A nanobody against BolA, mutation by mutation

The starting design was a 120-residue nanobody (VHH) modelled against the BolA protein of Pseudomonadota, lying across a helical face and along a neighbouring strand. All structures and binding effects described here were computed, and none was measured.

Target sequence: MNKHLDTKNKIEQILLTWGATKVTVTDNSHLHVGHEGAKSGGGHFAVWVQSPEFNGLSRIKSHRLVYQQLNQLFTSGAIHALEVDATS

Starting nanobody: QLQLVESGGGLVQPGGSLRLSCAASGFTLSKYYMAWVRQPHGKGLEYIAQILPGINVMYYSDSVKGRFTISRDNAKNTLYLQMNSLKPEDTAMYYCAKSKDEDSDEYGYKGQGTQVTVSS

In silico complex, binder last:
Amino acid sequence: MNKHLDTKNKIEQILLTWGATKVTVTDNSHLHVGHEGAKSGGGHFAVWVQSPEFNGLSRIKSHRLVYQQLNQLFTSGAIHALEVDATS
Amino acid sequence: QLQLVESGGGLVQPGGSLRLSCAASGFTLSKYYMAWVRQPHGKGLEYIAQILPGINVMYYSDSVKGRFTISRDNAKNTLYLQMNSLKPEDTAMYYCAKSKDEDSDEYGYKGQGTQVTVSS
């Protein structure tokens, strides 16, 4: 099983379970070969996430909220870098 | 004394690449919400890439998504913007910006800028 496919699916599942109304996850790891992140085996992902939880939040607070849901994947090294587009 | 010094701009053909650098002094760059901001001649500021303090969570505007990459090197206290597949509409003055506070996306300081010109 492709390790980054597992991670992509986990990101989607975690965010939907948390309460996001729509989630799209893209694996962009191929665009970052040779960077420090590639050494750890962690992936580079982009997520577009829609949730009413973002209403009234600044961008940094919305991004922190997304990070909080995915913290274990950062800690385990499954995610090296995450691009976030958060929409209420 | 806070200082942000942008470099790496220049003249490049469409489809080309540039890497911008922003050397920070007087503060620890990774503690702040950092951004690349651009201003085309005669137009307003556009926040094109942003990165969270201490973690690799990033935002890109639709105009640059997929083409530009923000990153940082904490040992060098330096922010980067890798710019690929450059287009004439990317022509602008590029600035590095630091948030006022560690938990704010309100910017309190921006450098002097580096010019990027994309032309045949």

Residues are numbered sequentially along each chain, without an antibody numbering scheme. Nanobody Y33, L52, I55, V57 and Y59 covered the helical face, formed by target R59, I60, H63, R64, Y67 and F74. Nanobody N56 and M58 paired backbone to backbone with the target strand at L82 and V84. Around this core, nanobody Q50 hydrogen-bonded to target R59, and nanobody K65 formed a salt bridge with target D85.

The first variant carried S30T, at a serine with no lasting contact with BolA. Predicted affinity was essentially unchanged, and the starting design stayed. The threonine also made no steady contact, so its extra methyl group apparently had no target surface to cover.

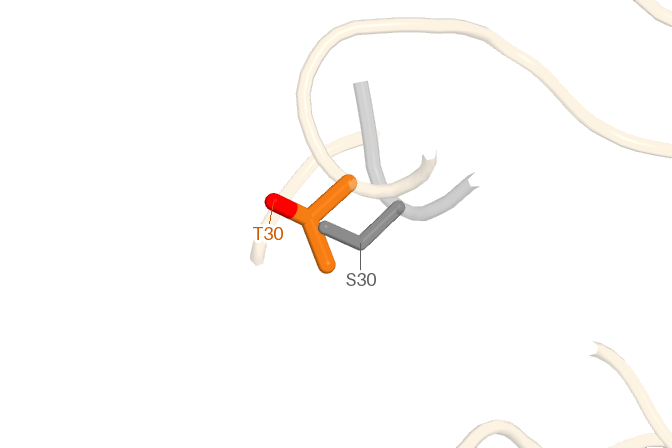
Nanobody S30T is shown with the old side chain gray and the new one orange; target residues, blue in close-ups, are too distant to be drawn here. These views use one predicted model apiece and draw its polar contacts as dashes; only those that persist from model to model count as bonds in the text.

I55L replaced an isoleucine that rested against target Y67. Computed binding went down, and the mutation was dropped. Leucine still reached Y67, so the difference probably lay in shape: the two side chains are equal in size but branch at different carbons.

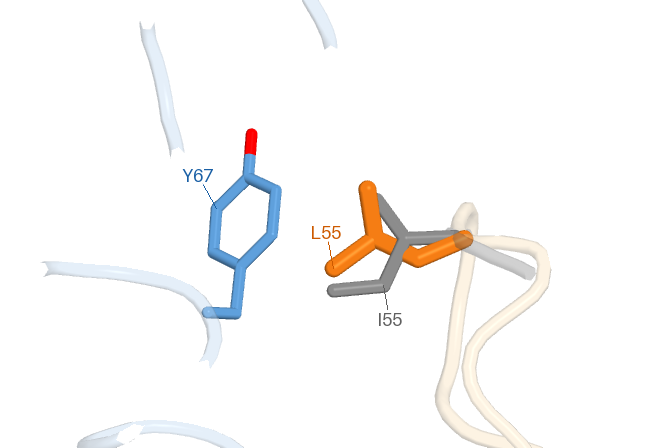
Nanobody I55L is shown beside target Y67.

M58L changed the methionine that lay against target A81 and shared backbone hydrogen bonds with L82 and V84. This variant underperformed badly in silico and was set aside. It could not be placed reliably on BolA, leaving no contacts to explain the loss.

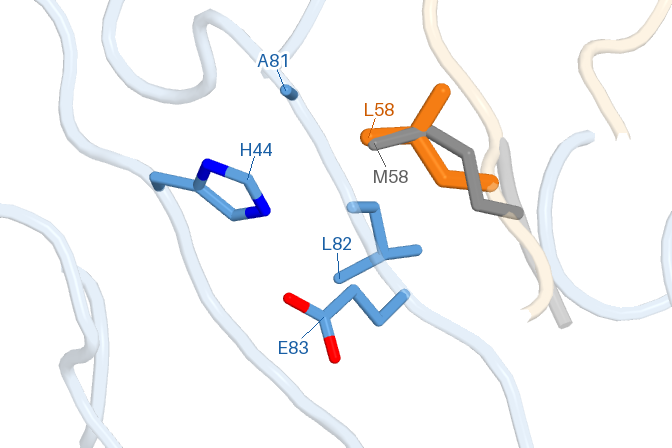
Nanobody M58L is shown with target H44, A81, L82 and E83.

V57I/M58R/E102I altered the same methionine, the valine nestled among target Y67, F74 and V84, and a glutamate with no steady partner. Predicted affinity decreased sharply, so none was kept. Again no dependable binding arrangement emerged. Extra bulk or charge in the strand-pairing segment may have disturbed it, but the three effects could not be separated.

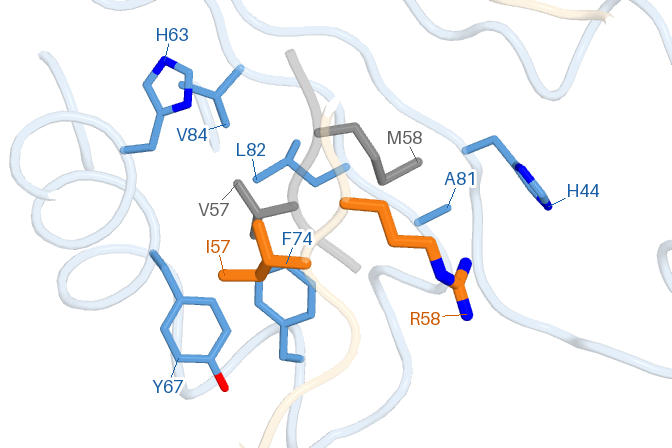
Nanobody V57I and M58R are shown with target H63, Y67, F74, A81, L82 and V84.

In L52E/I55V/M58L, the original leucine touched target H63 and R64, the isoleucine touched Y67, and the methionine ran along the strand. Computed binding went down, leaving the starting design in place. E52 touched target H63 and hydrogen-bonded to the R64 backbone, while V55 reached both Y67 and F74. Partly burying a charge may have cost more than these contacts returned. L58 kept the backbone pairing and leaned on target E83, so leucine could be accommodated there, despite its result alone.

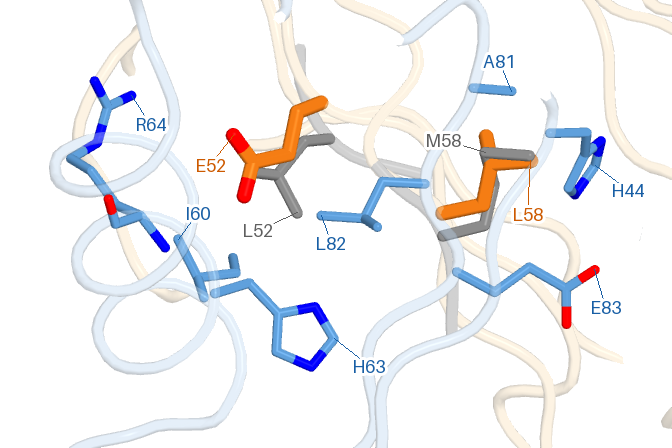
Nanobody M58L and L52E are shown with target I60, H63, R64, A81, L82 and E83.

P53A/I55P removed a proline that had no steady target contact and introduced one in place of the isoleucine on target Y67. Predicted affinity increased, and this became the best design so far. P55 lay against both target Y67 and F74, while A53 made no lasting contact. An unfavorable approach between nanobody D62 and target D85, both negative, also disappeared. Proline's ring packs well on aromatic faces, and moving a proline may have reshaped the loop, but neither mutation was tested alone.

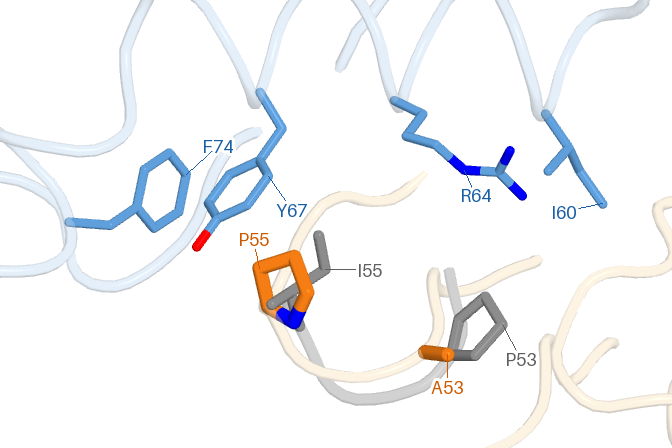
Nanobody I55P and P53A are shown with target I60, R64, Y67 and F74.

On that background, L29I changed a leucine that did not engage BolA. Computed binding held about level, and the variant was not adopted. The isoleucine likewise stayed off the target, consistent with the neutral result.

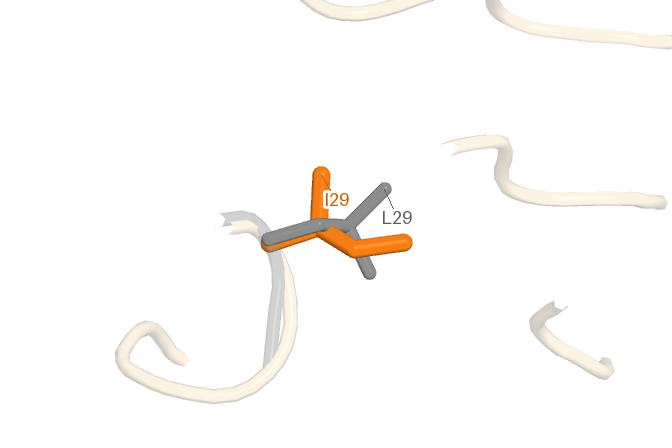
Nanobody L29I is shown with no target residue near enough to draw.

L29I/Y33W/Y107I combined that mutation with changes to two tyrosines touching target I60, of which Y33 now also hydrogen-bonded to target R64. The variant outperformed the best design so far in silico, and all three mutations were carried forward. W33 stayed on I60 without the hydrogen bond, and I107 made no steady contact. Nanobody L52 gained contact with target I60, nanobody Q50 regained its hydrogen bond to target R59, and nanobody E102 made a backbone hydrogen bond to target R64. The broader tryptophan ring plausibly covered the hydrophobic I60 better, although the gain belonged to the set as a whole.

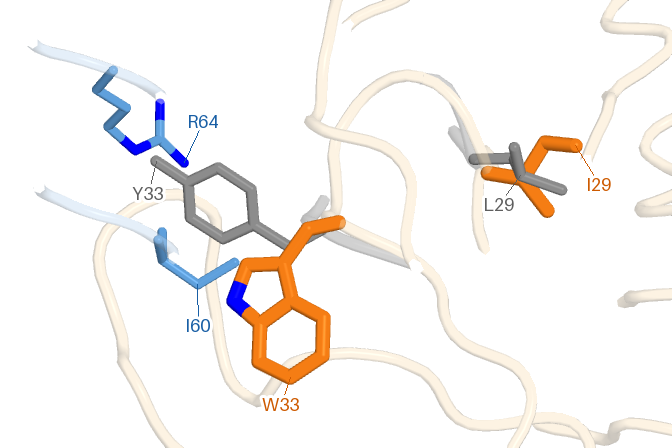
Nanobody Y33W and L29I are shown with target I60 and R64.

W33Y/P55I/E102P replaced the tryptophan on target I60, the proline on Y67 and F74, and the glutamate with a backbone hydrogen bond to R64. Computed binding went down steeply, and the variant was discarded. Y33 touched target I60 and hydrogen-bonded to R64, but I55 reached only Y67 and P102 merely grazed R64. Nanobody Q50, L52 and V57 lost their respective contacts with target R59, I60 and H63, suggesting a looser fit across the helical face.

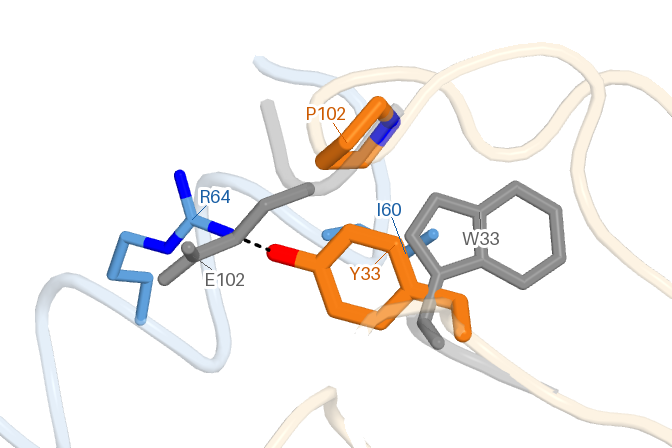
Nanobody W33Y and E102P are shown with target I60 and R64.

W33Y/G54K changed the tryptophan on target I60 together with a glycine that had no steady contact. A large decrease in predicted affinity ruled it out. Y33 still met I60, and K54 only brushed target Y67, while nanobody L52, V57 and M58 lost packing against target R64, H63 and L82, respectively. Glycine permits backbone angles that lysine disfavors, so loop strain may have added to any cost of the smaller ring.

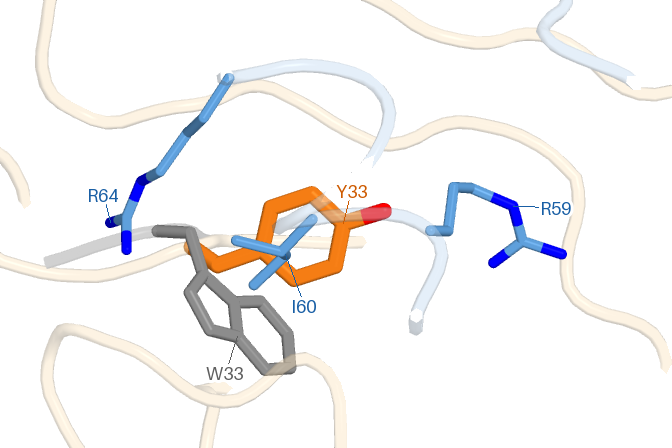
Nanobody W33Y is shown with target R59, I60 and R64.

W33Y/P55V exchanged the tryptophan covering target I60 and the proline spanning Y67 and F74. It underperformed in silico and was not kept. Y33 remained on I60, V55 touched only Y67, and nanobody D105 lost a hydrogen bond to target S58 and a salt bridge with K61. Valine at 55 had reached F74 in an earlier variant, so its reach probably depended on the surrounding loop.

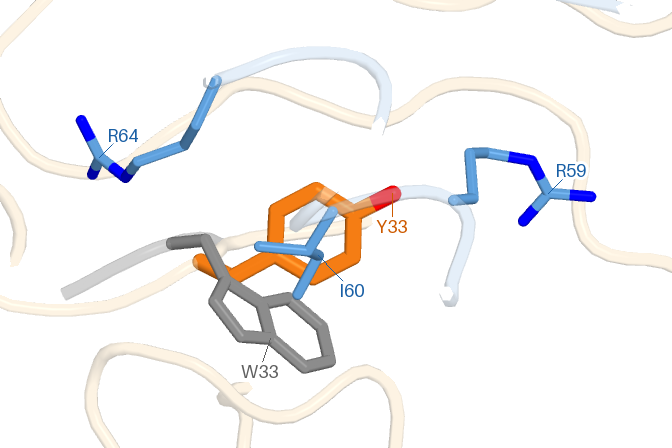
Target R59, I60 and R64 are drawn around nanobody W33Y.

I29L/W33Y/P55I restored three starting residues, replacing an isoleucine away from the interface, the tryptophan on target I60 and the proline on Y67 and F74. Predicted affinity decreased greatly, and the best design so far stood. L29 made no steady contact, Y33 kept I60, and I55 kept Y67 but missed F74. Nanobody M58 also lost packing on target L82, and nanobody D105 its salt bridge with target K61. This supported a joint contribution from W33 and P55 without apportioning it.

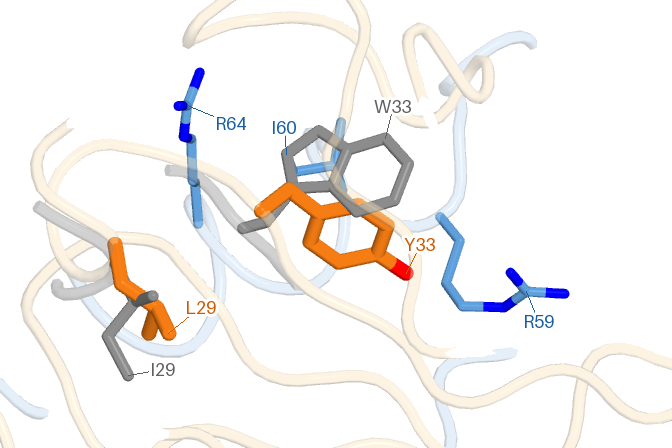
Nanobody W33Y and I29L are shown with target R59, I60 and R64.

L52Q/P55L/N56L changed the leucine lying across target I60, H63 and R64, the proline on Y67 and F74, and the asparagine that touched A81 and hydrogen-bonded to the backbones of H80 and L82. Computed binding went far down, and the variant was rejected. Its position on BolA was too uncertain for contacts to be read. Altering the helical packing and the strand contact together may have left too little to orient the loop.

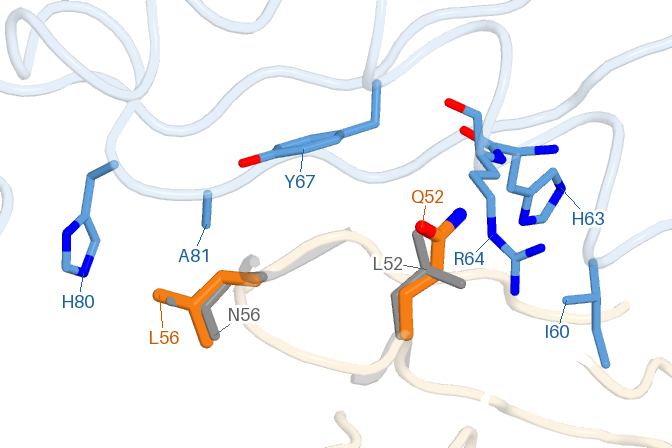
Nanobody N56L and L52Q are shown with target I60, H63, R64, Y67, H80 and A81.

Y59T/D103S shortened a tyrosine resting on target R59 and H63 and replaced an aspartate salt-bridged to target R64. Predicted affinity decreased, and neither mutation was retained. T59 kept H63 and hydrogen-bonded to the target V84 backbone but no longer reached target R59, while S103 only skimmed target K61. The salt bridge from nanobody D105 to K61 went too. Reduced aromatic packing and weaker charge pairing with this basic surface were both plausible causes.

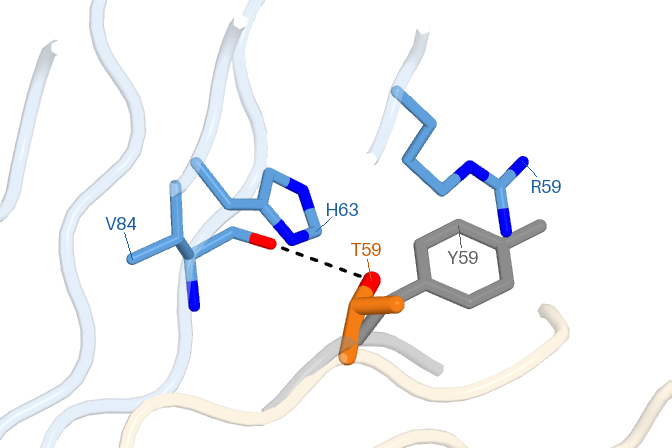
Nanobody Y59T is shown with target R59, H63 and V84.

S30T was then made in the best design so far, where the serine still had no steady target contact. The variant outperformed its parent in silico and replaced it. T30 made no steady contact either, so the contacts did not explain the gain. The same mutation had been neutral in the starting design, a reminder that a result need not transfer between backgrounds.

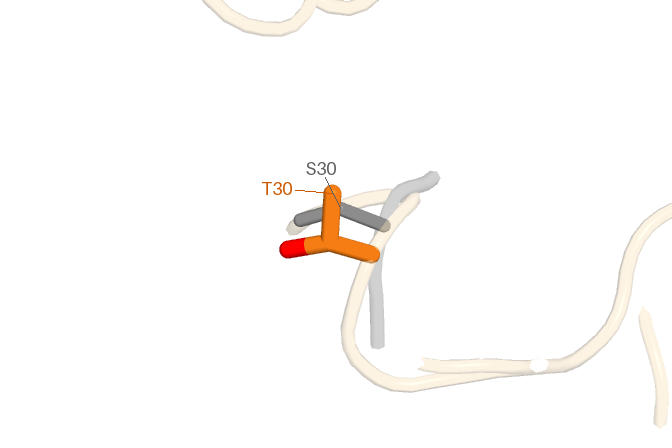
Nanobody S30T is shown with no target residue in drawing range.

N56L/D103S replaced the asparagine engaging target H80, A81 and L82, and an aspartate that by now only grazed K61 and R64. Computed binding went down, and the variant was dropped. L56 kept the backbone pairing with L82 and touched H80 and A81, but the hydrogen bond to the H80 backbone was gone, and nanobody P55 slipped off target F74. S103 remained as marginal as the aspartate, making the loss of the asparagine's amide the likelier cause.

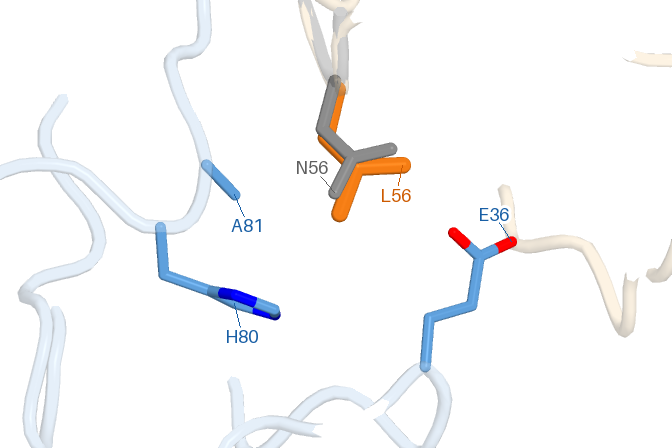
Nanobody N56L is shown with target E36, H80 and A81.

L52E/A53P changed the leucine on target I60, H63 and R64, and the alanine, which now made a backbone hydrogen bond to R64. Predicted affinity decreased markedly, and the pair was not kept. E52 hydrogen-bonded to H63 but gave up the leucine's packing, and P53 scarcely met R64. Nanobody Q50, M58 and D105 also lost contacts. Every variant with a polar residue at 52 had underperformed, suggesting a preference for a hydrophobic side chain, though each carried other mutations.

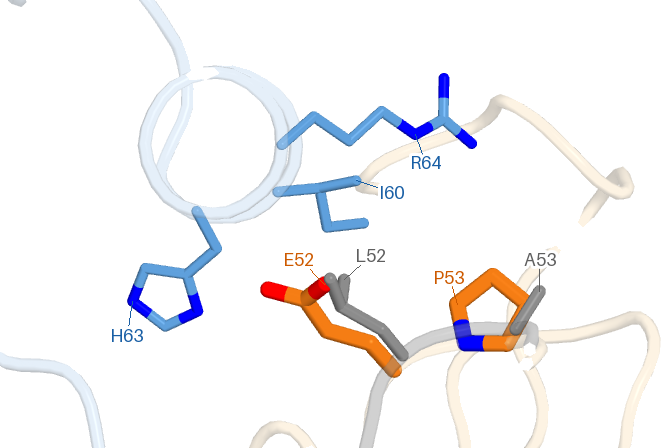
Nanobody L52E and A53P are shown with target I60, H63 and R64.

The best design overall was L29I/S30T/Y33W/P53A/I55P/Y107I. It far outperformed the starting nanobody in silico, and its interface was modelled with confidence.

Final nanobody: QLQLVESGGGLVQPGGSLRLSCAASGFTITKYWMAWVRQPHGKGLEYIAQILAGPNVMYYSDSVKGRFTISRDNAKNTLYLQMNSLKPEDTAMYYCAKSKDEDSDEIGYKGQGTQVTVSS

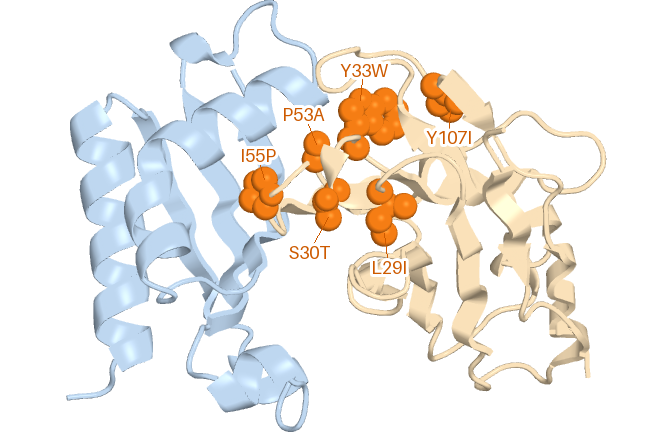
The whole final complex is shown with BolA pale blue, the nanobody pale orange and the side chains that differ from the start as orange spheres.

The predictions favor a binder that covers BolA's helical face with well-fitted hydrophobic groups while pairing with its strand. On the helical face, that means tryptophan at nanobody position 33 against target I60, leucine at 52 across I60, H63 and R64, and proline at 55 with valine at 57 against Y67 and F74. Along the strand, they favor asparagine at nanobody position 56 and methionine at 58, hydrogen-bonded to the target backbone at H80, L82 and V84. At the rim, the favored design keeps nanobody Q50 and Y59 on target R59, and matches charges through nanobody K65 with target D85 and nanobody D105 with target K61.

They disfavor leucine at nanobody position 55 and replacing M58, and, on the weaker evidence of combined mutations, polar residues at 52, lysine at 54, leucine at 56 and a smaller side chain at 33 or 59. The preferences for W33 and P55 also rest on combinations, so they are best read as features of a predicted interface whose parts fit together.